The binder covers one face of a helix, with adjoining strands and loops, on NADH dehydrogenase [ubiquinone] 1 alpha subcomplex assembly factor 3 from Pseudomonadota. This helix presents two arginines at one end, a largely nonpolar middle and glutamates around the other end.

Target sequence: MHIQQDETTATYQIKRYEPGKIWINEACYEQSVIIRPHQLIVPWEPNQFADLTTRHFESLYDNKPDILLLGTGEISAIPSDDLLQELWQKGIGIEFMDSRRACFTYTVLAAEERNVAACIIIQ

Starting 68-residue minibinder: QERLIRELAERAIEGGMRGVARFIMQHPDLSDDEAARLMAQVADSLEESPEYRKRARKLRRAMRSWRQ

A model of the two together, with the target as the first chain:
């Protein structure tokens, strides 16, 4: 029997989330992350929502995701108008929710979408 | 809960996993466990149709990846 590899199989999969911790594959991280199916950036600098600025999203500008999820920490929060406007000007549509929901939503999206990213605050 | 199952099924049929994700984003009051249970029920229903069987499998895989 020959097993055929699927190109859409993700290298990085979120396995579990708890406040302060995220499990990706075999590892547990206590820092914020940016995750895409084939890319993981850890640490992602902000460790709380209040510290977010447009600069924190600059690594996405060269390969913009079709869908960007923002996990805002333990409590859902709304990004400032300035942040939303700048991301929109760069062509990035952002969906925001608490970090637990971002992990869940990312997992659902990444099952079928190759061009999705999640920026998840872990505090 | 019967209404949520119908809505999720429609979203999964019409929009695939993007439709499922939109359902999740539009129902923030559902816990992860409640959402996973709804996805399991919808996957069972979709699997009865050959047309949607592949989507049912993707739904189950996403649930399995997201346990705990």
């Amino acid at each position: 029997m020959h097993i055929q590899q699927d190109e859409t199989t993700a290298t990085y999969q979120i396995k579990r989330y708890e406040p302060g911790k995220i499990w990706i594959n075999e590892a547990c991280y206590e820092q914020s992350v940016i995750i895409r199916p084939h890319q993981l950036i850890v640490p992602w600098e902000p460790n709380q929502f209040a510290d977010l600025t447009t600069r924190h999203f600059e690594s996405l500008y060269d390969n913009k995701p079709d869908i960007l999820l923002l996990g805002t920490g333990e409590i859902s929060a709304i990004p400032s108008d300035d942040l939303l406007q700048e991301l929109w000007q760069k062509g990035i549509g952002i969906e925001f929710m608490d970090s637990r929901r971002a992990c869940f939503t990312y997992t659902v999206l990444a099952a079928e979408e190759r061009n999705v990213a999640a920026c998840i605050i872990i505090q | 809960q019967e209404r949520l199952i119908r809505e999720l099924a429609e979203r999964a049929i019409e929009g695939g996993m993007r439709g499922v994700a939109r359902f999740i984003m539009q129902h923030p009051d559902l816990s992860d466990d409640e959402a996973a249970r709804l996805m399991a029920q919808v996957a069972d229903s979709l699997e009865e149709s050959p047309e949607y069987r592949k989507r049912a499998r993707k739904l189950r895989r996403a649930m399995r990846s997201w346990r705990q």

All structures and changes in binding are computed predictions, not measurements. Each mutant is made from the running best and compared with it.

## Mutant 1: Asp32Ile

Asp32, in binder helix 3, lies against target Arg100 and forms a salt bridge with Arg101. The predicted outcome of Asp32Ile is improved engagement of the target, and the mutant becomes the running best. Ile32 contacts both arginines and target Phe104, so a medium-sized nonpolar side chain probably suits their hydrocarbon stems and the ring. Elsewhere, binder Arg61 gains a salt bridge to target Glu7 and binder Arg67 a backbone hydrogen bond to target Lys15, while binder Ala35 leaves Phe104.

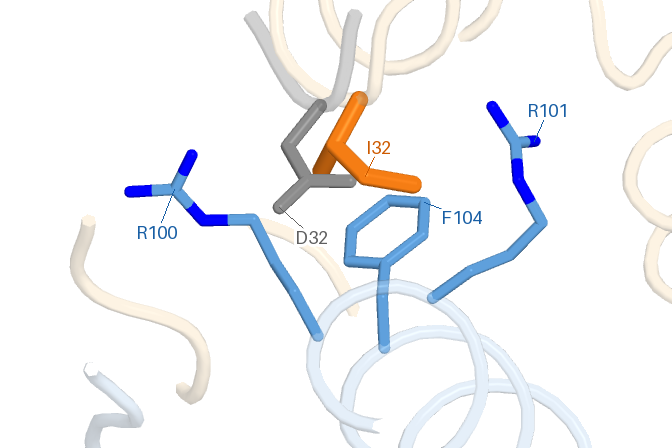
Asp32Ile, with the old side chain gray, the new one orange and target Arg100, Arg101 and Phe104 blue. In every panel, a dashed line is a polar contact in that particular model; only those that persist from model to model count as bonds in the text.

## Mutant 2: Arg3Ala and Trp66Phe

Binder Arg3, in helix 1, makes no lasting contact, while Trp66, in helix 4, rests on target Ile14, Arg16, Cys103 and Phe104. Predicted binding after these substitutions is stronger, and both are carried forward. Phe66 keeps those partners and adds target Tyr17, although the Arg61 salt bridge disappears. Ala3 stays off the interface, so a better fit of the smaller ring is plausible, but neither substitution is tested alone.

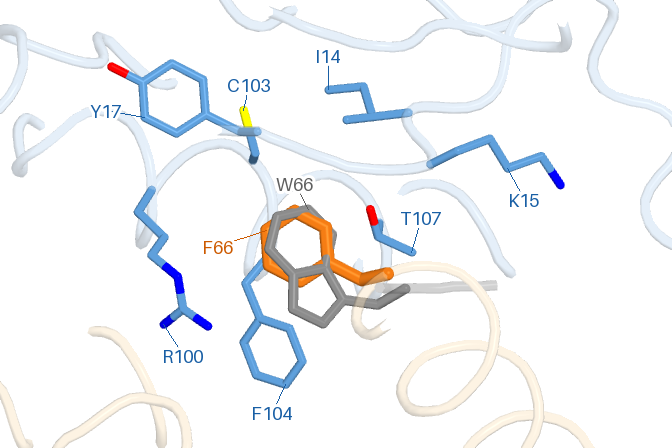
Trp66Phe beside target Ile14, Tyr17, Cys103 and Phe104.

## Mutant 3: Arg18Gln and Ala21Glu

Arg18 and Ala21, in binder helix 2, both contact target Leu109, and Arg18 forms a salt bridge with target Glu113. Modelling this pair suggests much poorer binding, and it is discarded. The binder can no longer be placed reliably. Losing the charge pair and putting a carboxylate against leucine could each contribute.

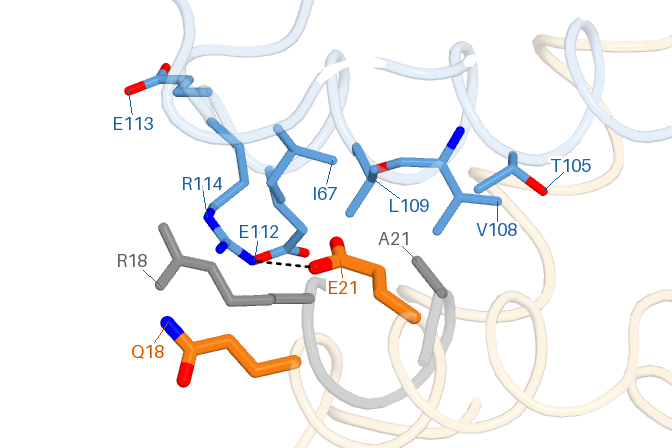
Arg18Gln and Ala21Glu with target Ile67, Leu109 and Glu113.

## Mutant 4: Ile24Val and Ser65Asn

Ile24, in binder helix 2, sits against target Phe104, and Ser65, in binder helix 4, grazes target Ile14 and Lys15. The prediction flags a possible affinity loss, so the running best stands. Val24 retains Phe104 and adds a backbone hydrogen bond to target Arg101, Asn65 makes only light contacts, and binder Phe66 loses target Arg16. The shorter valine may cover the nonpolar patch less fully.

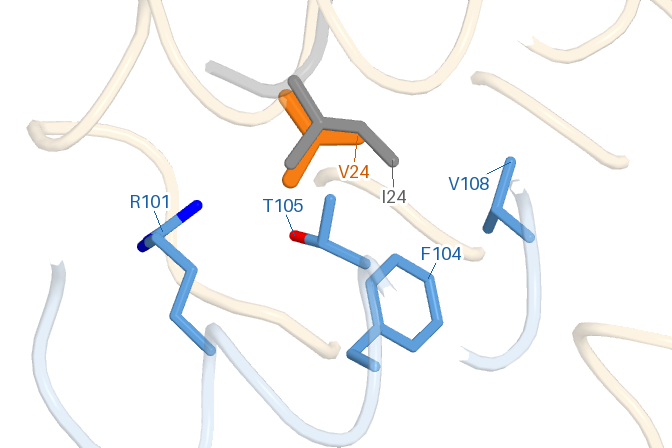
Ile24Val near target Arg101, Phe104, Thr105 and Val108.

## Mutant 5: Asp33Gln and Phe66Asp

Asp33, in binder helix 3, brushes target Arg100, while binder Phe66 fills the site around target Ile14, Tyr17 and Phe104. The computed outcome is a large loss of engagement, and neither substitution is kept. Gln33 has no stable partner, Asp66 only skims Phe104, and binder Arg55 loses its salt bridge to target Glu112. A short, charged side chain probably cannot replace the ring's packing.

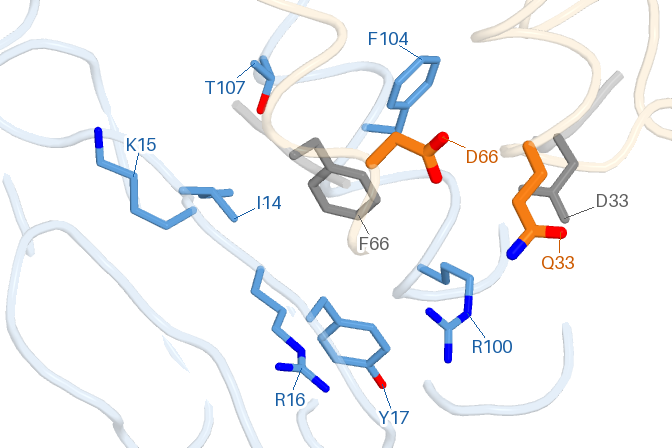
Asp33Gln and Phe66Asp with target Ile14, Tyr17, Arg100 and Phe104.

## Mutant 6: Pro28Ile and Lys54Arg

Binder Pro28, in the loop after helix 2, lightly touches target Arg101, and binder Lys54, in helix 4, has no regular partner. Binding after these substitutions is predicted to be far weaker, and both are dropped. No dependable bound arrangement emerges. The contacts do not explain this, although proline may help shape the loop.

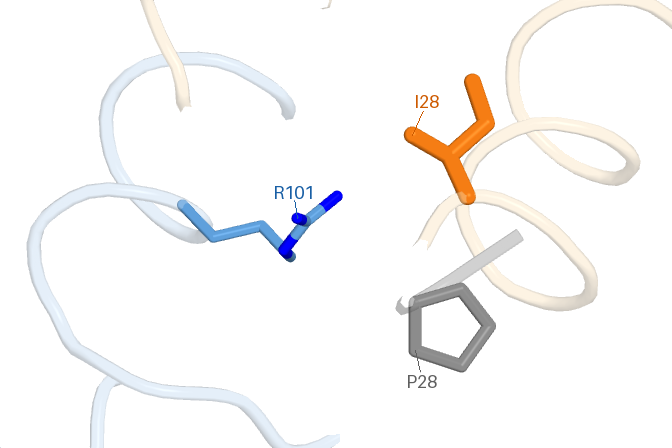
Pro28Ile, overlaid on the earlier design's pose, beside target Arg101.

## Mutant 7: Ile32Phe and Arg57Lys

In the running best, Ile32 contacts target Arg101 and Phe104, while Arg57, in binder helix 4, makes no lasting contact. Modelling the pair suggests much poorer binding, so it is set aside. Phe32 keeps only Phe104, and Lys57 remains unengaged. The ring may be too bulky where isoleucine fits, though its effect is not isolated.

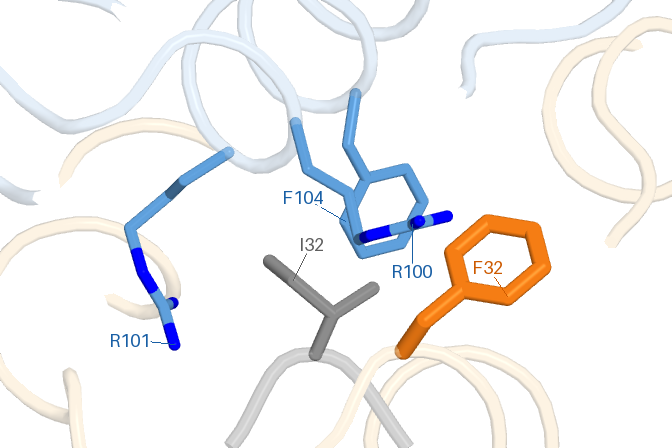
Ile32Phe against target Arg100, Arg101 and Phe104.

## Mutant 8: Pro28Glu and Leu30Trp

In the binder loop, Pro28 grazes target Arg101 and Leu30 makes a backbone hydrogen bond to it. The prediction flags a possible large affinity loss, and the running best is unchanged. The hydrogen bond survives, but the binder shifts. Despite new contacts with target Glu95 and Phe104, binder Met17, Arg18 and Val20 lose their packing against target Ala111, Leu109 and Val108, respectively. An altered loop may displace helix 2.

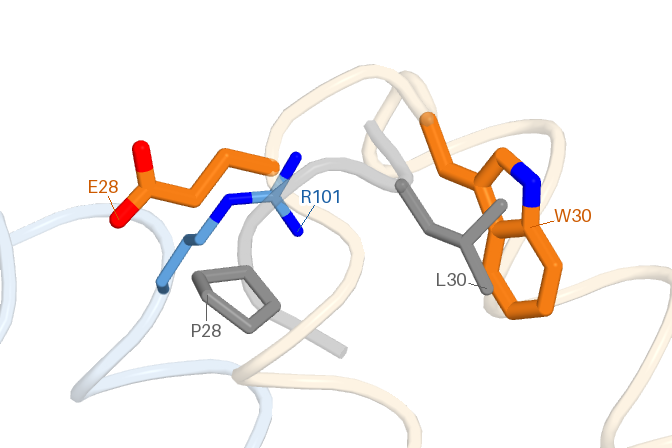
Pro28Glu and Leu30Trp near target Arg101.

## Mutant 9: Ala21Phe and Gln68Val

Binder Ala21 rests on target Leu109, and the binder's terminal Gln68 brushes target Arg16. The expected outcome is a large loss of engagement, and the mutant is discarded. Its position on the target is uncertain. A likely cause is that phenylalanine cannot fit a space occupied by a methyl group.

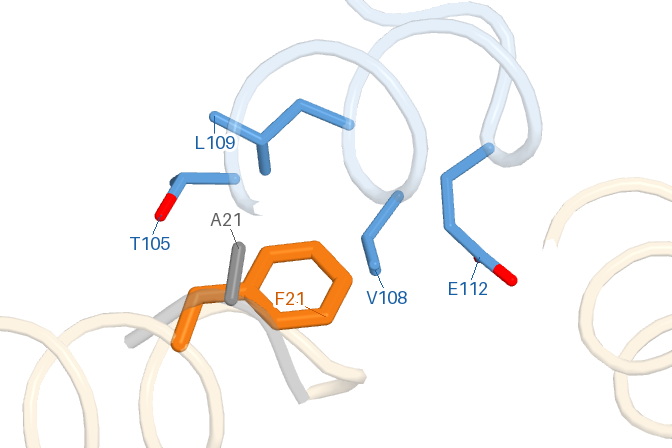
Ala21Phe with target Thr105, Val108, Leu109 and Glu112.

## Mutant 10: Arg61Lys and Ser65Asn

In binder helix 4, Arg61 lies against target Asp6 and Ser65 skims target Ile14 and Lys15. Predicted binding after these substitutions is about the same, and neither is adopted. Lys61 loses Asp6, while Asn65 adds a glancing contact with target Gln13. Both positions seem peripheral, which points toward Ile24Val as the cause in mutant 4.

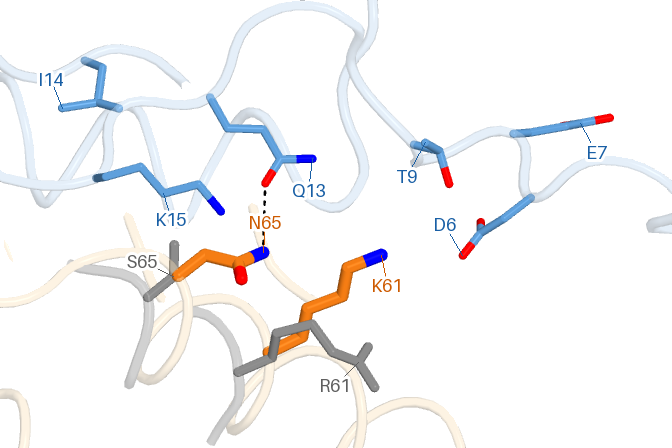
Arg61Lys and Ser65Asn near target Asp6, Gln13, Ile14 and Lys15.

## Mutant 11: Arg61Lys

Here binder Arg61, which contacts target Asp6, changes alone. Modelling Arg61Lys suggests essentially unchanged binding, and arginine stays. Lysine again has no stable partner, implying that the Asp6 contact contributes little.

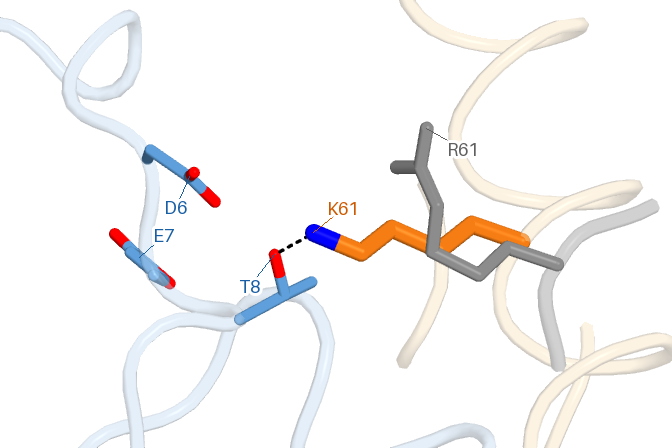
Arg61Lys beside target Asp6, Glu7 and Thr8.

## Mutant 12: Ala36Ser and Lys58Arg

Ala36, in binder helix 3, just reaches target Phe104, and Lys58, in binder helix 4, forms a salt bridge with target Glu112. The prediction flags the pair as possibly neutral for affinity, and it is not retained. Both contacts persist, presumably because serine is small and arginine preserves the charge.

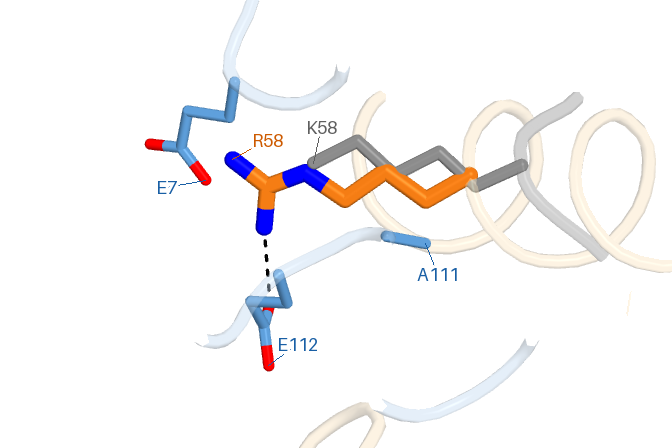
Lys58Arg with target Glu7, Ala111 and Glu112.

## Mutant 13: Ile32Pro and Phe66Trp

Binder Ile32 contacts target Arg101 and Phe104, while binder Phe66 spans target Ile14, Arg16, Tyr17, Cys103 and Phe104. The predicted outcome is a loss of engagement, so the running best stands. Pro32 trades Arg101 for target Arg100, Trp66 keeps only Cys103 and Phe104, and binder Ala35 regains Phe104. The larger ring may seat less well, and proline may also disturb helix 3.

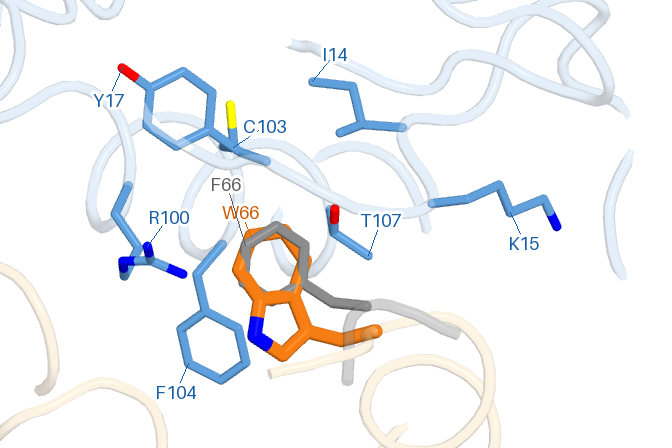
Phe66Trp among target Ile14, Tyr17, Cys103 and Phe104.

## Mutant 14: Arg55Val

Arg55, in binder helix 4, forms a salt bridge with target Glu112. Computed binding after Arg55Val is about the same, and the substitution is not kept. The bridge disappears, as does the contact of binder Met17 with target Ala111. The bridge may be dispensable because binder Lys58 also pairs with Glu112.

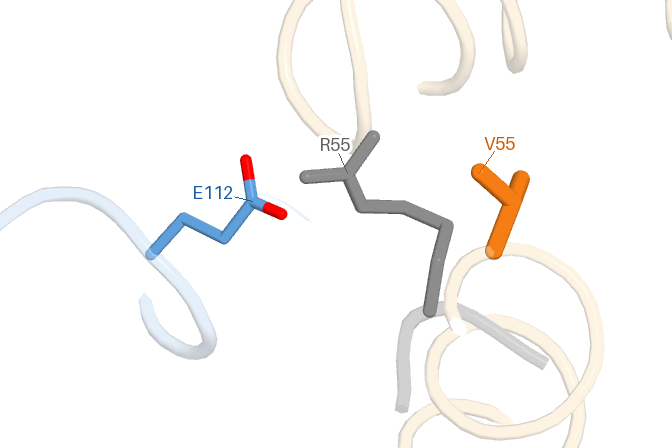
Arg55Val near target Glu112.

## Mutant 15: Ala62Ser

Ala62, in binder helix 4, rests on target Val108. Modelling Ala62Ser suggests little change in binding, and alanine stays. Serine keeps the contact, probably because it is similar in size.

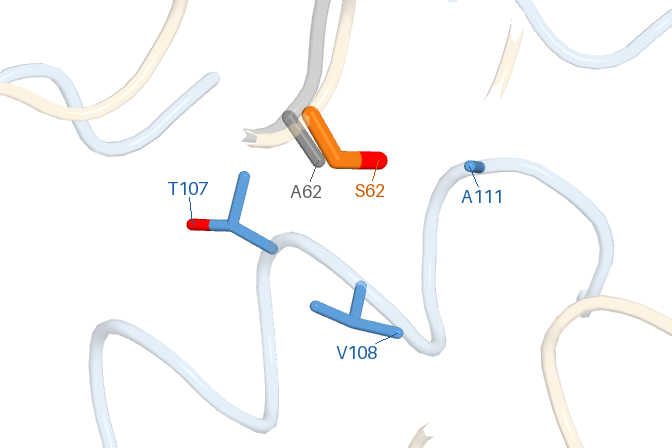
Ala62Ser facing target Thr107, Val108 and Ala111.

## Mutant 16: Ala21Glu and Arg67Met

Binder Ala21 contacts target Leu109, and Arg67, in binder helix 4, grazes target Lys15. The prediction flags a possible large affinity loss, and the pair is dropped. As with both earlier mutants at position 21, the binder has no reliable placement. Each carries a second substitution, but together they suggest little room beyond alanine.

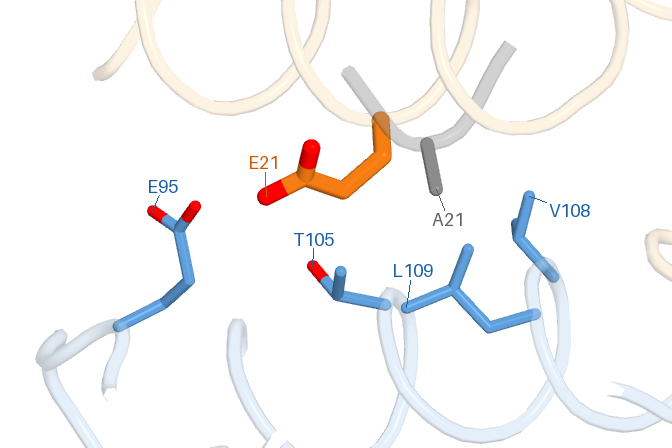
Ala21Glu with target Glu95, Thr105, Val108 and Leu109.

## Mutant 17: Lys58Ser

Binder Lys58 lies against target Glu112 and pairs with its charge. The predicted outcome of Lys58Ser is no appreciable change in engagement, and lysine stays. Ser58 hydrogen-bonds to Glu112 instead. Binder Arg18, Met39 and Arg55 gain contacts while Met17 and Met25 lose some, so the changes may offset one another.

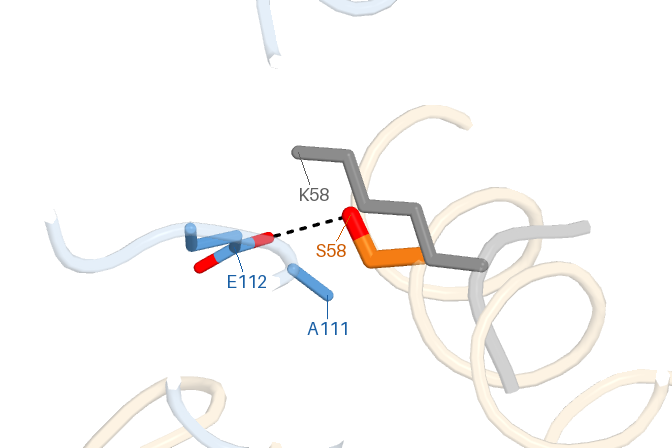
Lys58Ser beside target Ala111 and Glu112.

## The overall best and what the predictions favor

Mutant 2 is the overall best, carrying Arg3Ala, Asp32Ile and Trp66Phe. It has a confidently modelled interface and is predicted to bind better than the starting design.

Final sequence: QEALIRELAERAIEGGMRGVARFIMQHPDLSIDEAARLMAQVADSLEESPEYRKRARKLRRAMRSFRQ

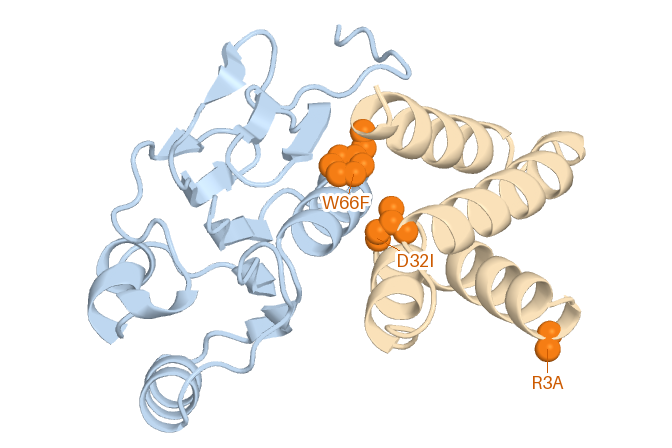
The final complex, with the target pale blue, the binder pale orange and the side chains that differ from the start as orange spheres.

The predictions favor closely fitted nonpolar side chains around target Phe104: isoleucine at binder position 32, probably isoleucine at 24, and phenylalanine at 66, which also reaches target Ile14 and Tyr17. Along the same target helix, the best design covers Val108 with binder Met17, Val20 and a small residue at 62, and faces Leu109 with binder Ala21. Binder Arg18, paired with target Glu113, and the loop residues Pro28 and Leu30 appear worth preserving, though this evidence comes from double mutants.

The binder's charged contacts at 55, 58 and 61 can each be changed with little predicted effect. The predictions disfavor designs with bulk or charge at 21, aspartate at 66, an aromatic ring at 32 or a replacement for the loop proline.